# Nanobody replacements against ribosome-binding factor A

The target is ribosome-binding factor A from Candidatus Falkowbacteria.

Target sequence: MSLRTEQFSKLLKRELGEYFLKEIEFPNGCFATITRINVAPDLKYGEVWLSILPEKFVPVALKTISKRIHGFEKKFFKKSSSKFIPKLIFKLDTGESEAEEVERLIAQIQDESNSIK

Starting nanobody, numbered sequentially along the chain: QVQLVESGGGLVQTGDSLRLSCAASGRTSLIYEMGWFRQAPGKERELVAAINWDGDSTYYADFAKGRFTISRDNAKNMLYLRMSSLKPEDTAVYYCAAANSVGGPLAPHLWDYWGQGTQVTVSS

Predicted starting complex, target first:
């Protein structure tokens, strides 16, 4: 990641986090946080990864975000001197990659135990 | 953690209609976007149509506009594609897909879960 995209990602995370806190009303009992932002080197798109709990609120929370994101893009564009604003894609951070890695490691350990004879 | 199973494919003639179904199971609370993709022999998988969680936003590829209708029944965890005025060019394997994201139904790599596909063949 270039210094430019890293600095842009940090700015975007700060501004989007503030917007979530001030301008988006999630359902009572719903907790949504930004876990990371990955911005493409050419700044065409940005992946915003979210933790949303409890899981039953995931669709409603994503819908709420989708309804408000245009307002953020307008505010951020006016505040930024950049000619380009990346298209934001909001993805759920499920921990599925970590769970798959743990399962792979457990299976590998079991195979090694069976092979030790 | 989400399984998708397509049905309704088959052999039909030019001008016919066909309805595809997709049953979702597992952690269906993770599903926000659902869509249909297709892949003809020798071609890349391409988006046909997509629909968001509550159905108030839909997307259609240019070739599908006016001929195909996507719909979704969350109570039954079903996705549908009604295809009418079918052409030989519509011959492909059709895939059900789902995503736990919002922001665009663009490239296949942005979709998290995939079915095995159902063949649609349209004869002249």
């Amino acid at each position: 990641m270039s210094l430019r995209t890293e600095q842009f990602s940090k700015l975007l995370k700060r501004e989007l986090g503030e917007y979530f806190l001030k301008e988006i009303e999630f359902p009572n009992g719903c907790f949504a946080t930004i876990t990371r932002i990955n911005v493409a080197p050419d700044l065409k798109y940005g992946e915003v990864w979210l933790s949303i709990l409890p899981e039953k609120f995931v669709p409603v929370a994503l819908k709420t975000i989708s309804k408000r994101i245009h307002g953020f893009e307008k505010k951020f564009f006016k505040k930024s001197s950049s000619k380009f604003i990346p298209k934001l894609i909001f993805k759920l951070d499920t921990g599925e990659s970590e769970a798959e890695e743990v399962e792979r490691l457990i299976a590998q350990i079991q195979d090694e135990s069976n092979s030790i004879k | 953690q989400v399984q998708l199973v397509e049905s309704g494919g088959g052999l039909v003639q030019t001008g016919d209609s066909l309805r595809l179904s997709c049953a979702a199971s597992g952690r269906t609370s993770l599903i926000y976007e659902m869509g249909w993709f297709r892949q003809a022999p020798g071609k890349e998988r391409e988006l046909v149509a997509a629909i968001n969680w509550d159905g108030d936003s839909t997307y259609y590829a240019d070739f599908a506009k006016g001929r195909f209708t996507i719909s979704r029944d969350n109570a039954k965890n079903m996705l549908y594609l009604r295809m009418s005025s079918l052409k030989p060019e519509d011959t492909a394997v059709y895939y059900c897909a789902a995503a736990n994201s919002v922001g665009g139904p663009l490239a296949p790599h942005l979709w998290d879960y995939w079915g095995q596909g159902t063949q649609v063949t349209v004869s002249s």

Nothing here is measured; every structure and outcome is a prediction.

## Design 1: I31L/W53L

I31L/W53L likely makes a poorer binder than the starting design. In CDR2, W53 lies against the target's P59 and V60, whereas leucine reaches only P59. CDR1 position 31 contributes little either way. The binder's Y32 also leaves target P59, so reduced coverage of this helix may explain the decline.

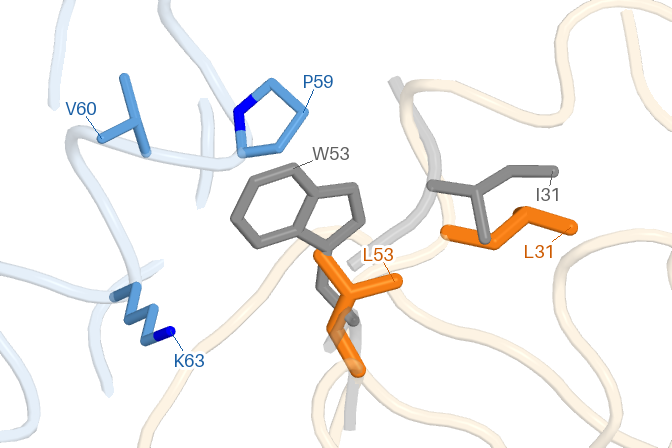
W53L and I31L near target P59, V60 and K63, with old side chains gray, new ones orange and target residues blue. These views use one predicted model apiece and draw its polar contacts as dashes; the discussion ignores those that don't recur across predictions.

## Design 2: Y32G/D54L

The predicted effect of Y32G/D54L on binding is negative. Glycine removes the ring that covers target P59, L62 and K63. Leucine at CDR2 position 54 takes over those contacts but cannot keep the aspartate's salt bridge to K63, and binder W53 loses its packing. The new leucine apparently does not compensate.

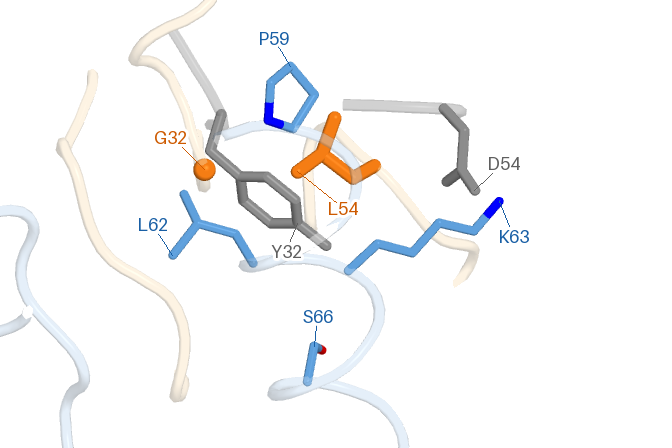
D54L and Y32G beside target P59, L62, K63 and S66.

## Design 3: S29Y/Y32I/S101T/G103Q

If tested, S29Y/Y32I/S101T/G103Q should come out far behind the working design, still the starting sequence. No reliable pose emerges, so only the old contacts can guide us. CDR1 gives up the Y32 ring and the serine that hydrogen-bonds to target E55. CDR3 gains bulk beside the target's K87–K91 strand, where crowding is possible.

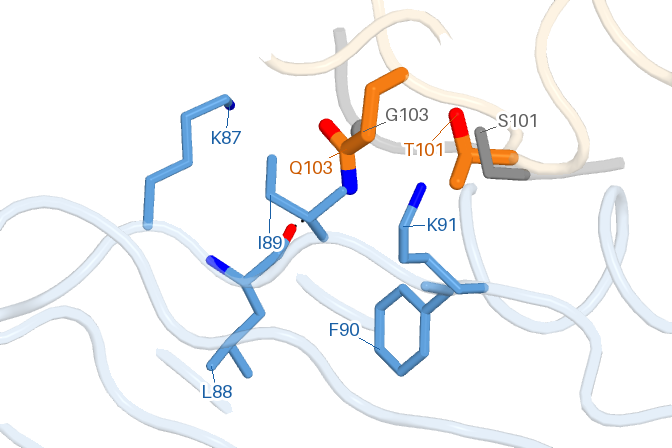
G103Q and S101T along target residues K87 to K91.

## Design 4: S29G/L30F/N100Q/D112G

S29G/L30F/N100Q/D112G is predicted to underperform the working design badly. Its placement is uncertain, and any replacement could be responsible. Originally, L30 fits against target E55, L92 and T94, while N100 pairs backbone to backbone with L92. Both grow larger, and the glycines remove the hydrogen bond to target E55 and the salt bridge to K91.

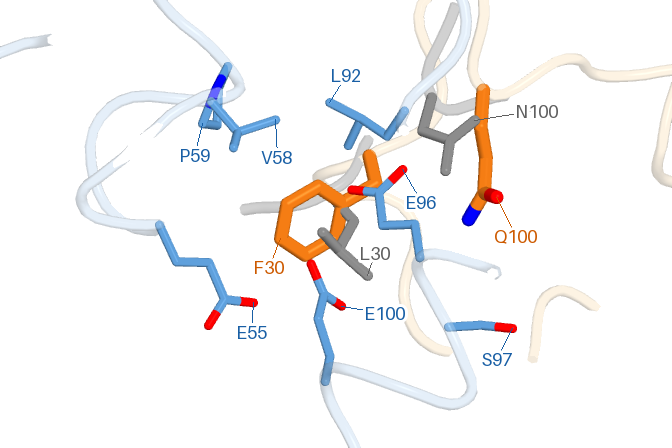
L30F and N100Q near target E55, V58, P59 and L92.

## Design 5: S29V/L30N/D54A/V102Y

Taken together, S29V/L30N/D54A/V102Y appears to disfavor binding strongly, and the model cannot settle on a complex. V102 normally touches target S66 and F90 and bonds to the F90 backbone, a site where tyrosine may be too large. The other replacements remove a hydroxyl, a hydrophobic contact and a charge, all previously engaged with the target.

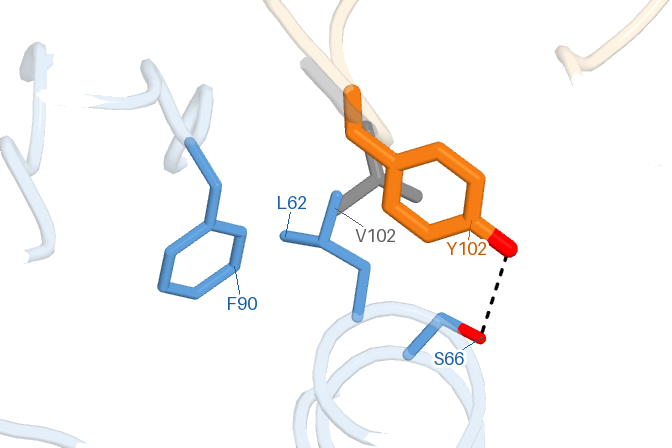
V102Y beside target L62, S66 and F90.

## Design 6: R27E/Y113L

Against the target, R27E/Y113L is predicted to perform far worse than the working design, with no dependable binding mode. R27 in CDR1 forms a salt bridge with target E55, so glutamate would put like charges together. That is the likelier cause, since binder Y113 has no stable target contact, although it could support CDR3.

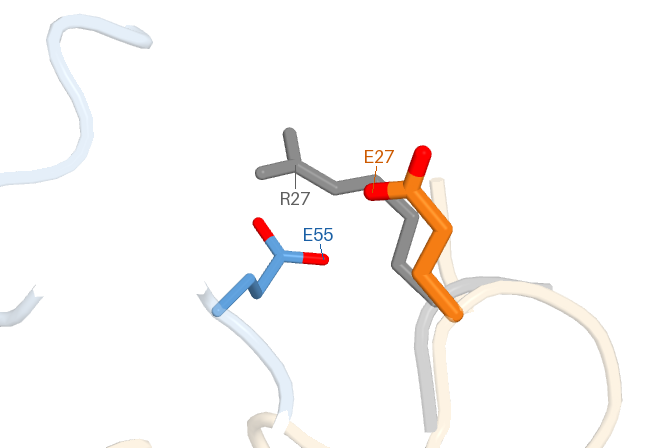
R27E near target E55, with the variant laid onto the earlier design's pose.

## Design 7: L30D/L106I

L30D/L106I likely gives a much poorer binder, and its position on the target is unresolved. Aspartate would replace the leucine's packing on target E55, L92 and T94 with a negative charge beside E55, probably an unfavorable pairing. The CDR3 change is conservative and affects a residue without a persistent contact.

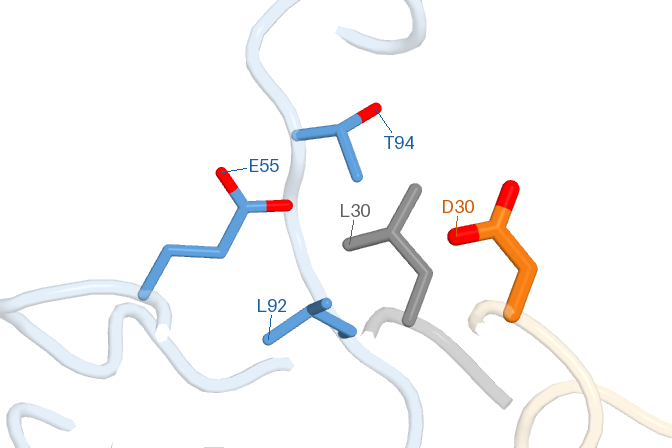
L30D among target E55, L92 and T94.

## Design 8: Y32R/D54S/G104R/D112R

The expected effect of Y32R/D54S/G104R/D112R is strongly negative. The binder loses the Y32 ring and the aspartates paired with target K63 and K91, while G104 has no steady contact to lose. Adding arginines near these lysines may cause repulsion, but there is no trustworthy pose to check.

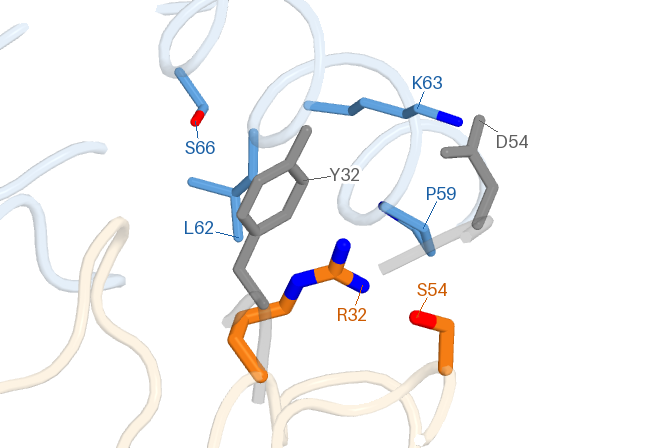
Y32R and D54S near target P59, L62, K63 and S66.

## Design 9: V102T/H109N

V102T/H109N should come out ahead if tested, and it becomes the working design. Threonine is about the size of valine and keeps the backbone pairing with target F90, trading packing for an extra hydrogen bond to that backbone. N109 bonds to target Y45, which histidine did not engage. Binder Y32 also bonds to target S66, and L106 settles on K87 and I89. Better polar complementarity may explain the gain.

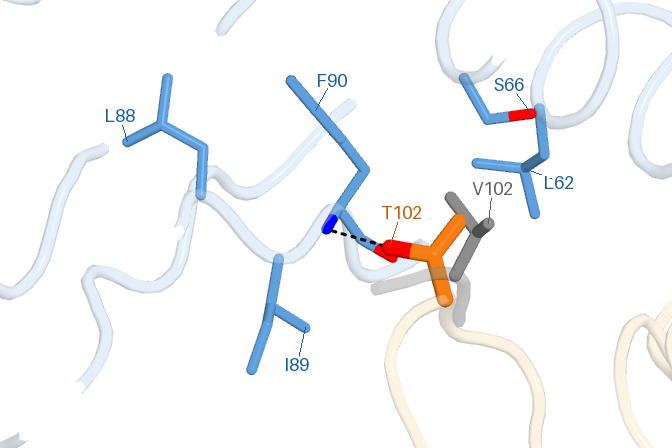
V102T among target L62, S66, L88, I89 and F90.

## Design 10: L106P/D112S

L106P/D112S is predicted to rank far below the new working design. Proline loses the leucine's contacts with target K87 and I89, serine loses the salt bridge to K91, and binder L110 comes off I89. CDR3 seems to loosen along this strand, perhaps partly because proline constrains the loop.

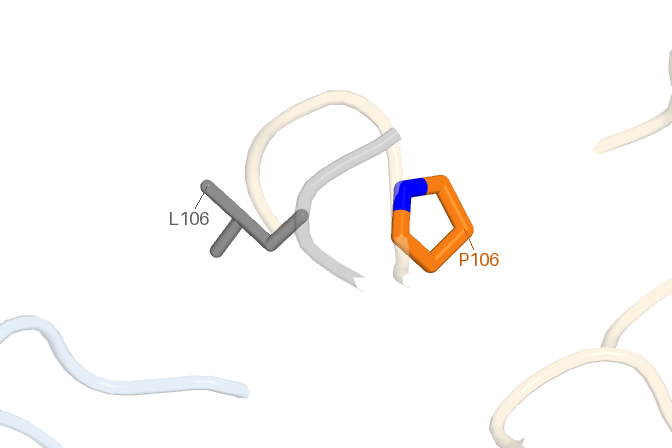
L106P, with the old binder laid onto the new pose and no target residue close enough to draw.

## Design 11: N52D/N100F/S101A/A107L

As a set, N52D/N100F/S101A/A107L appears to favor binding, and it is carried forward. D52 turns a glancing CDR2 contact with target K63 into a salt bridge. F100 keeps the backbone bond and packing with target L92 and extends to T94, while A101 still rests on K91. Position 107 shifts from target Y45 to K87 and I89.

Added charge pairing and nonpolar coverage plausibly outweigh the hydrogen bonds lost from binder S29, Y32 and the T102 side chain, though no replacement can be credited alone.

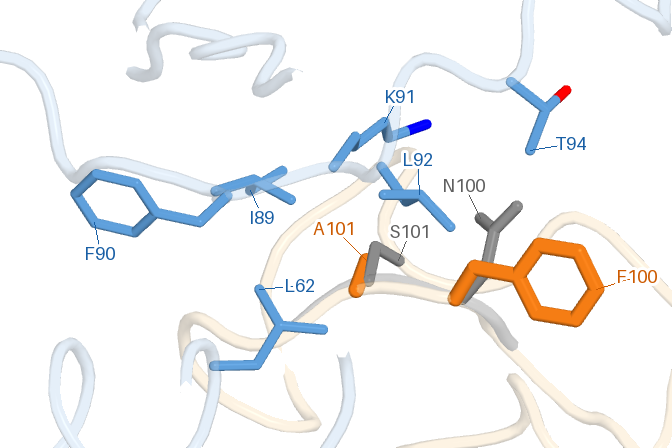
N100F and S101A beside target L62, I89, F90, K91, L92 and T94.

## Design 12: W53F/A101S/L106G/N109H

In the prediction, W53F/A101S/L106G/N109H performs far worse than the working design. F53 still covers target P59 and V60, adding K63, and S101 stays on K91. The losses lie further along CDR3. Histidine keeps the hydrogen bond to target Y45 but drops the asparagine's bonds to E47 and K91, and binder L107 leaves K87 and I89. Position 106 has no steady contact before or after, but glycine may make the loop too flexible.

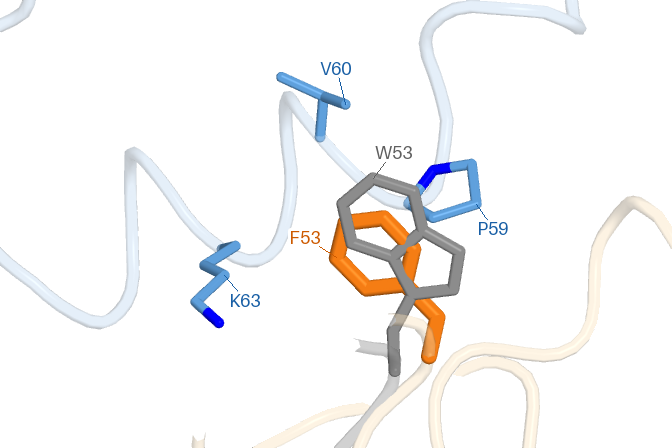
W53F against target P59, V60 and K63.

## Design 13: E33Y/G104P

E33Y/G104P likely makes a better binder and becomes the working design. CDR1 position 33 stays off the target, and P104 only grazes target K87, L88 and I89. Binder L110 regains target I89, but L107 leaves K87, and P108 and N109 lose interactions with Y45. These contacts do not explain the improvement; proline may stiffen CDR3 in a useful shape.

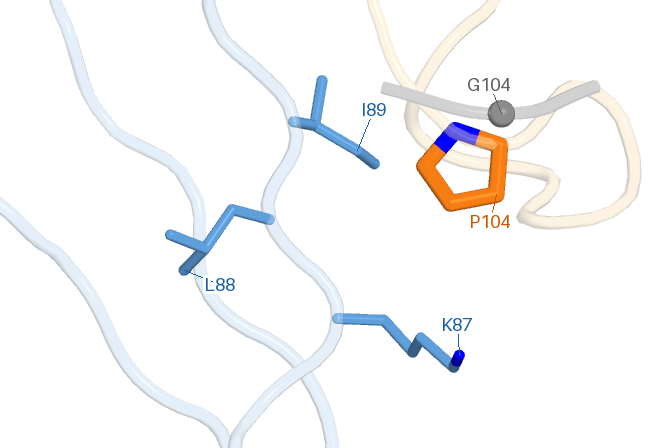
G104P beside target K87, L88 and I89.

## Design 14: A101G/L110F

The predicted effect of A101G/L110F is roughly neutral, so the working design stays. Phenylalanine packs on target I89 as leucine does. Glycine gives up the packing on target K91, and neighboring F100 loses its backbone bond to L92. Renewed contacts from binder L107 and P108 to target K87 and Y45 may offset this.

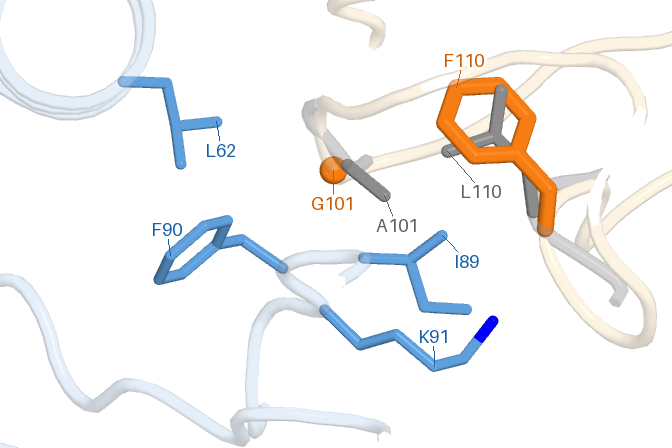
A101G and L110F near target L62, I89, F90 and K91.

## Design 15: F100H/L107S

If tested, F100H/L107S should fall far behind the working design. Histidine still touches target L92 but loses T94 and the backbone bond, while serine loses target I89. The binder's Q1 also lets go of target E96. These more polar side chains probably weaken CDR3's hold on the strand, although their separate effects are unknown.

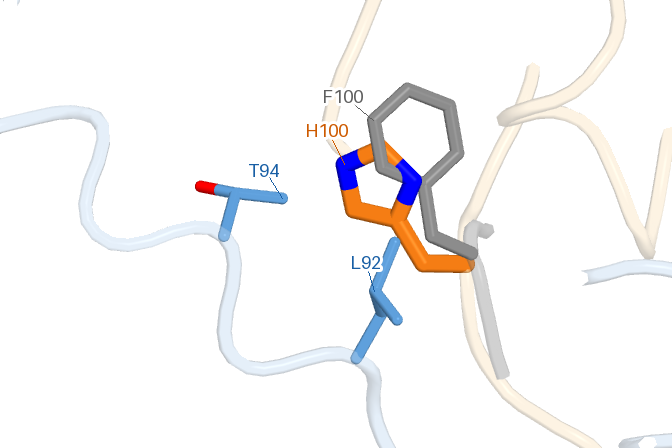
F100H beside target L92 and T94.

## What the predictions favor

The best overall is design 13, which carries E33Y/N52D/N100F/S101A/V102T/G104P/A107L/H109N. It has a confidently modelled interface and is predicted to bind far better than the start.

Final sequence: QVQLVESGGGLVQTGDSLRLSCAASGRTSLIYYMGWFRQAPGKERELVAAIDWDGDSTYYADFAKGRFTISRDNAKNMLYLRMSSLKPEDTAVYYCAAAFATGPPLLPNLWDYWGQGTQVTVSS

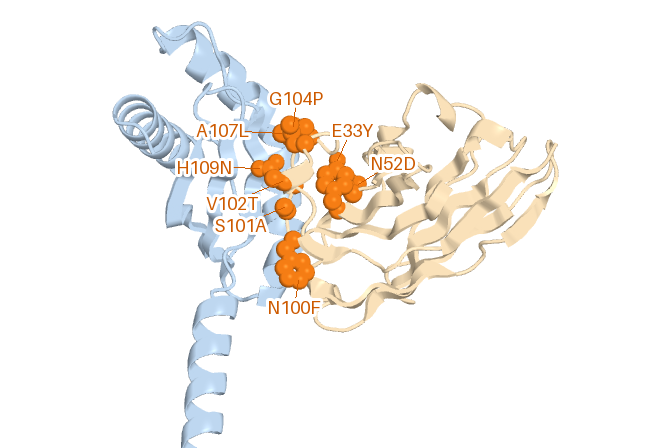
The final complex, with the target pale blue, the binder pale orange and side chains that differ from the start as orange spheres.

Because replacements always come in groups, preferences at single positions remain inferences. On the target's helical surface, the predictions favor aromatic binder residues at 32 and 53 over P59, V60 and L62, with aspartates at 52, 54 and 56 around target K63. Near target E55, they favor arginine at binder position 27 and leucine at 30.

Along the target strand, they favor CDR3 backbone pairing with F90 and L92, supported by binder F100, a small residue at 101 and a compact threonine at 102. Target I89 suits hydrophobic side chains at binder positions 107 and 110, with either leucine or phenylalanine tolerated at 110. Binder N109 and D112 provide polar partners for target E47 and K91, and proline fits at binder position 104.

The predictions argue against placing acids beside target E55, removing the partners of K63 and K91, making the hydrophobic contacts polar, or putting glycine or proline at binder position 106.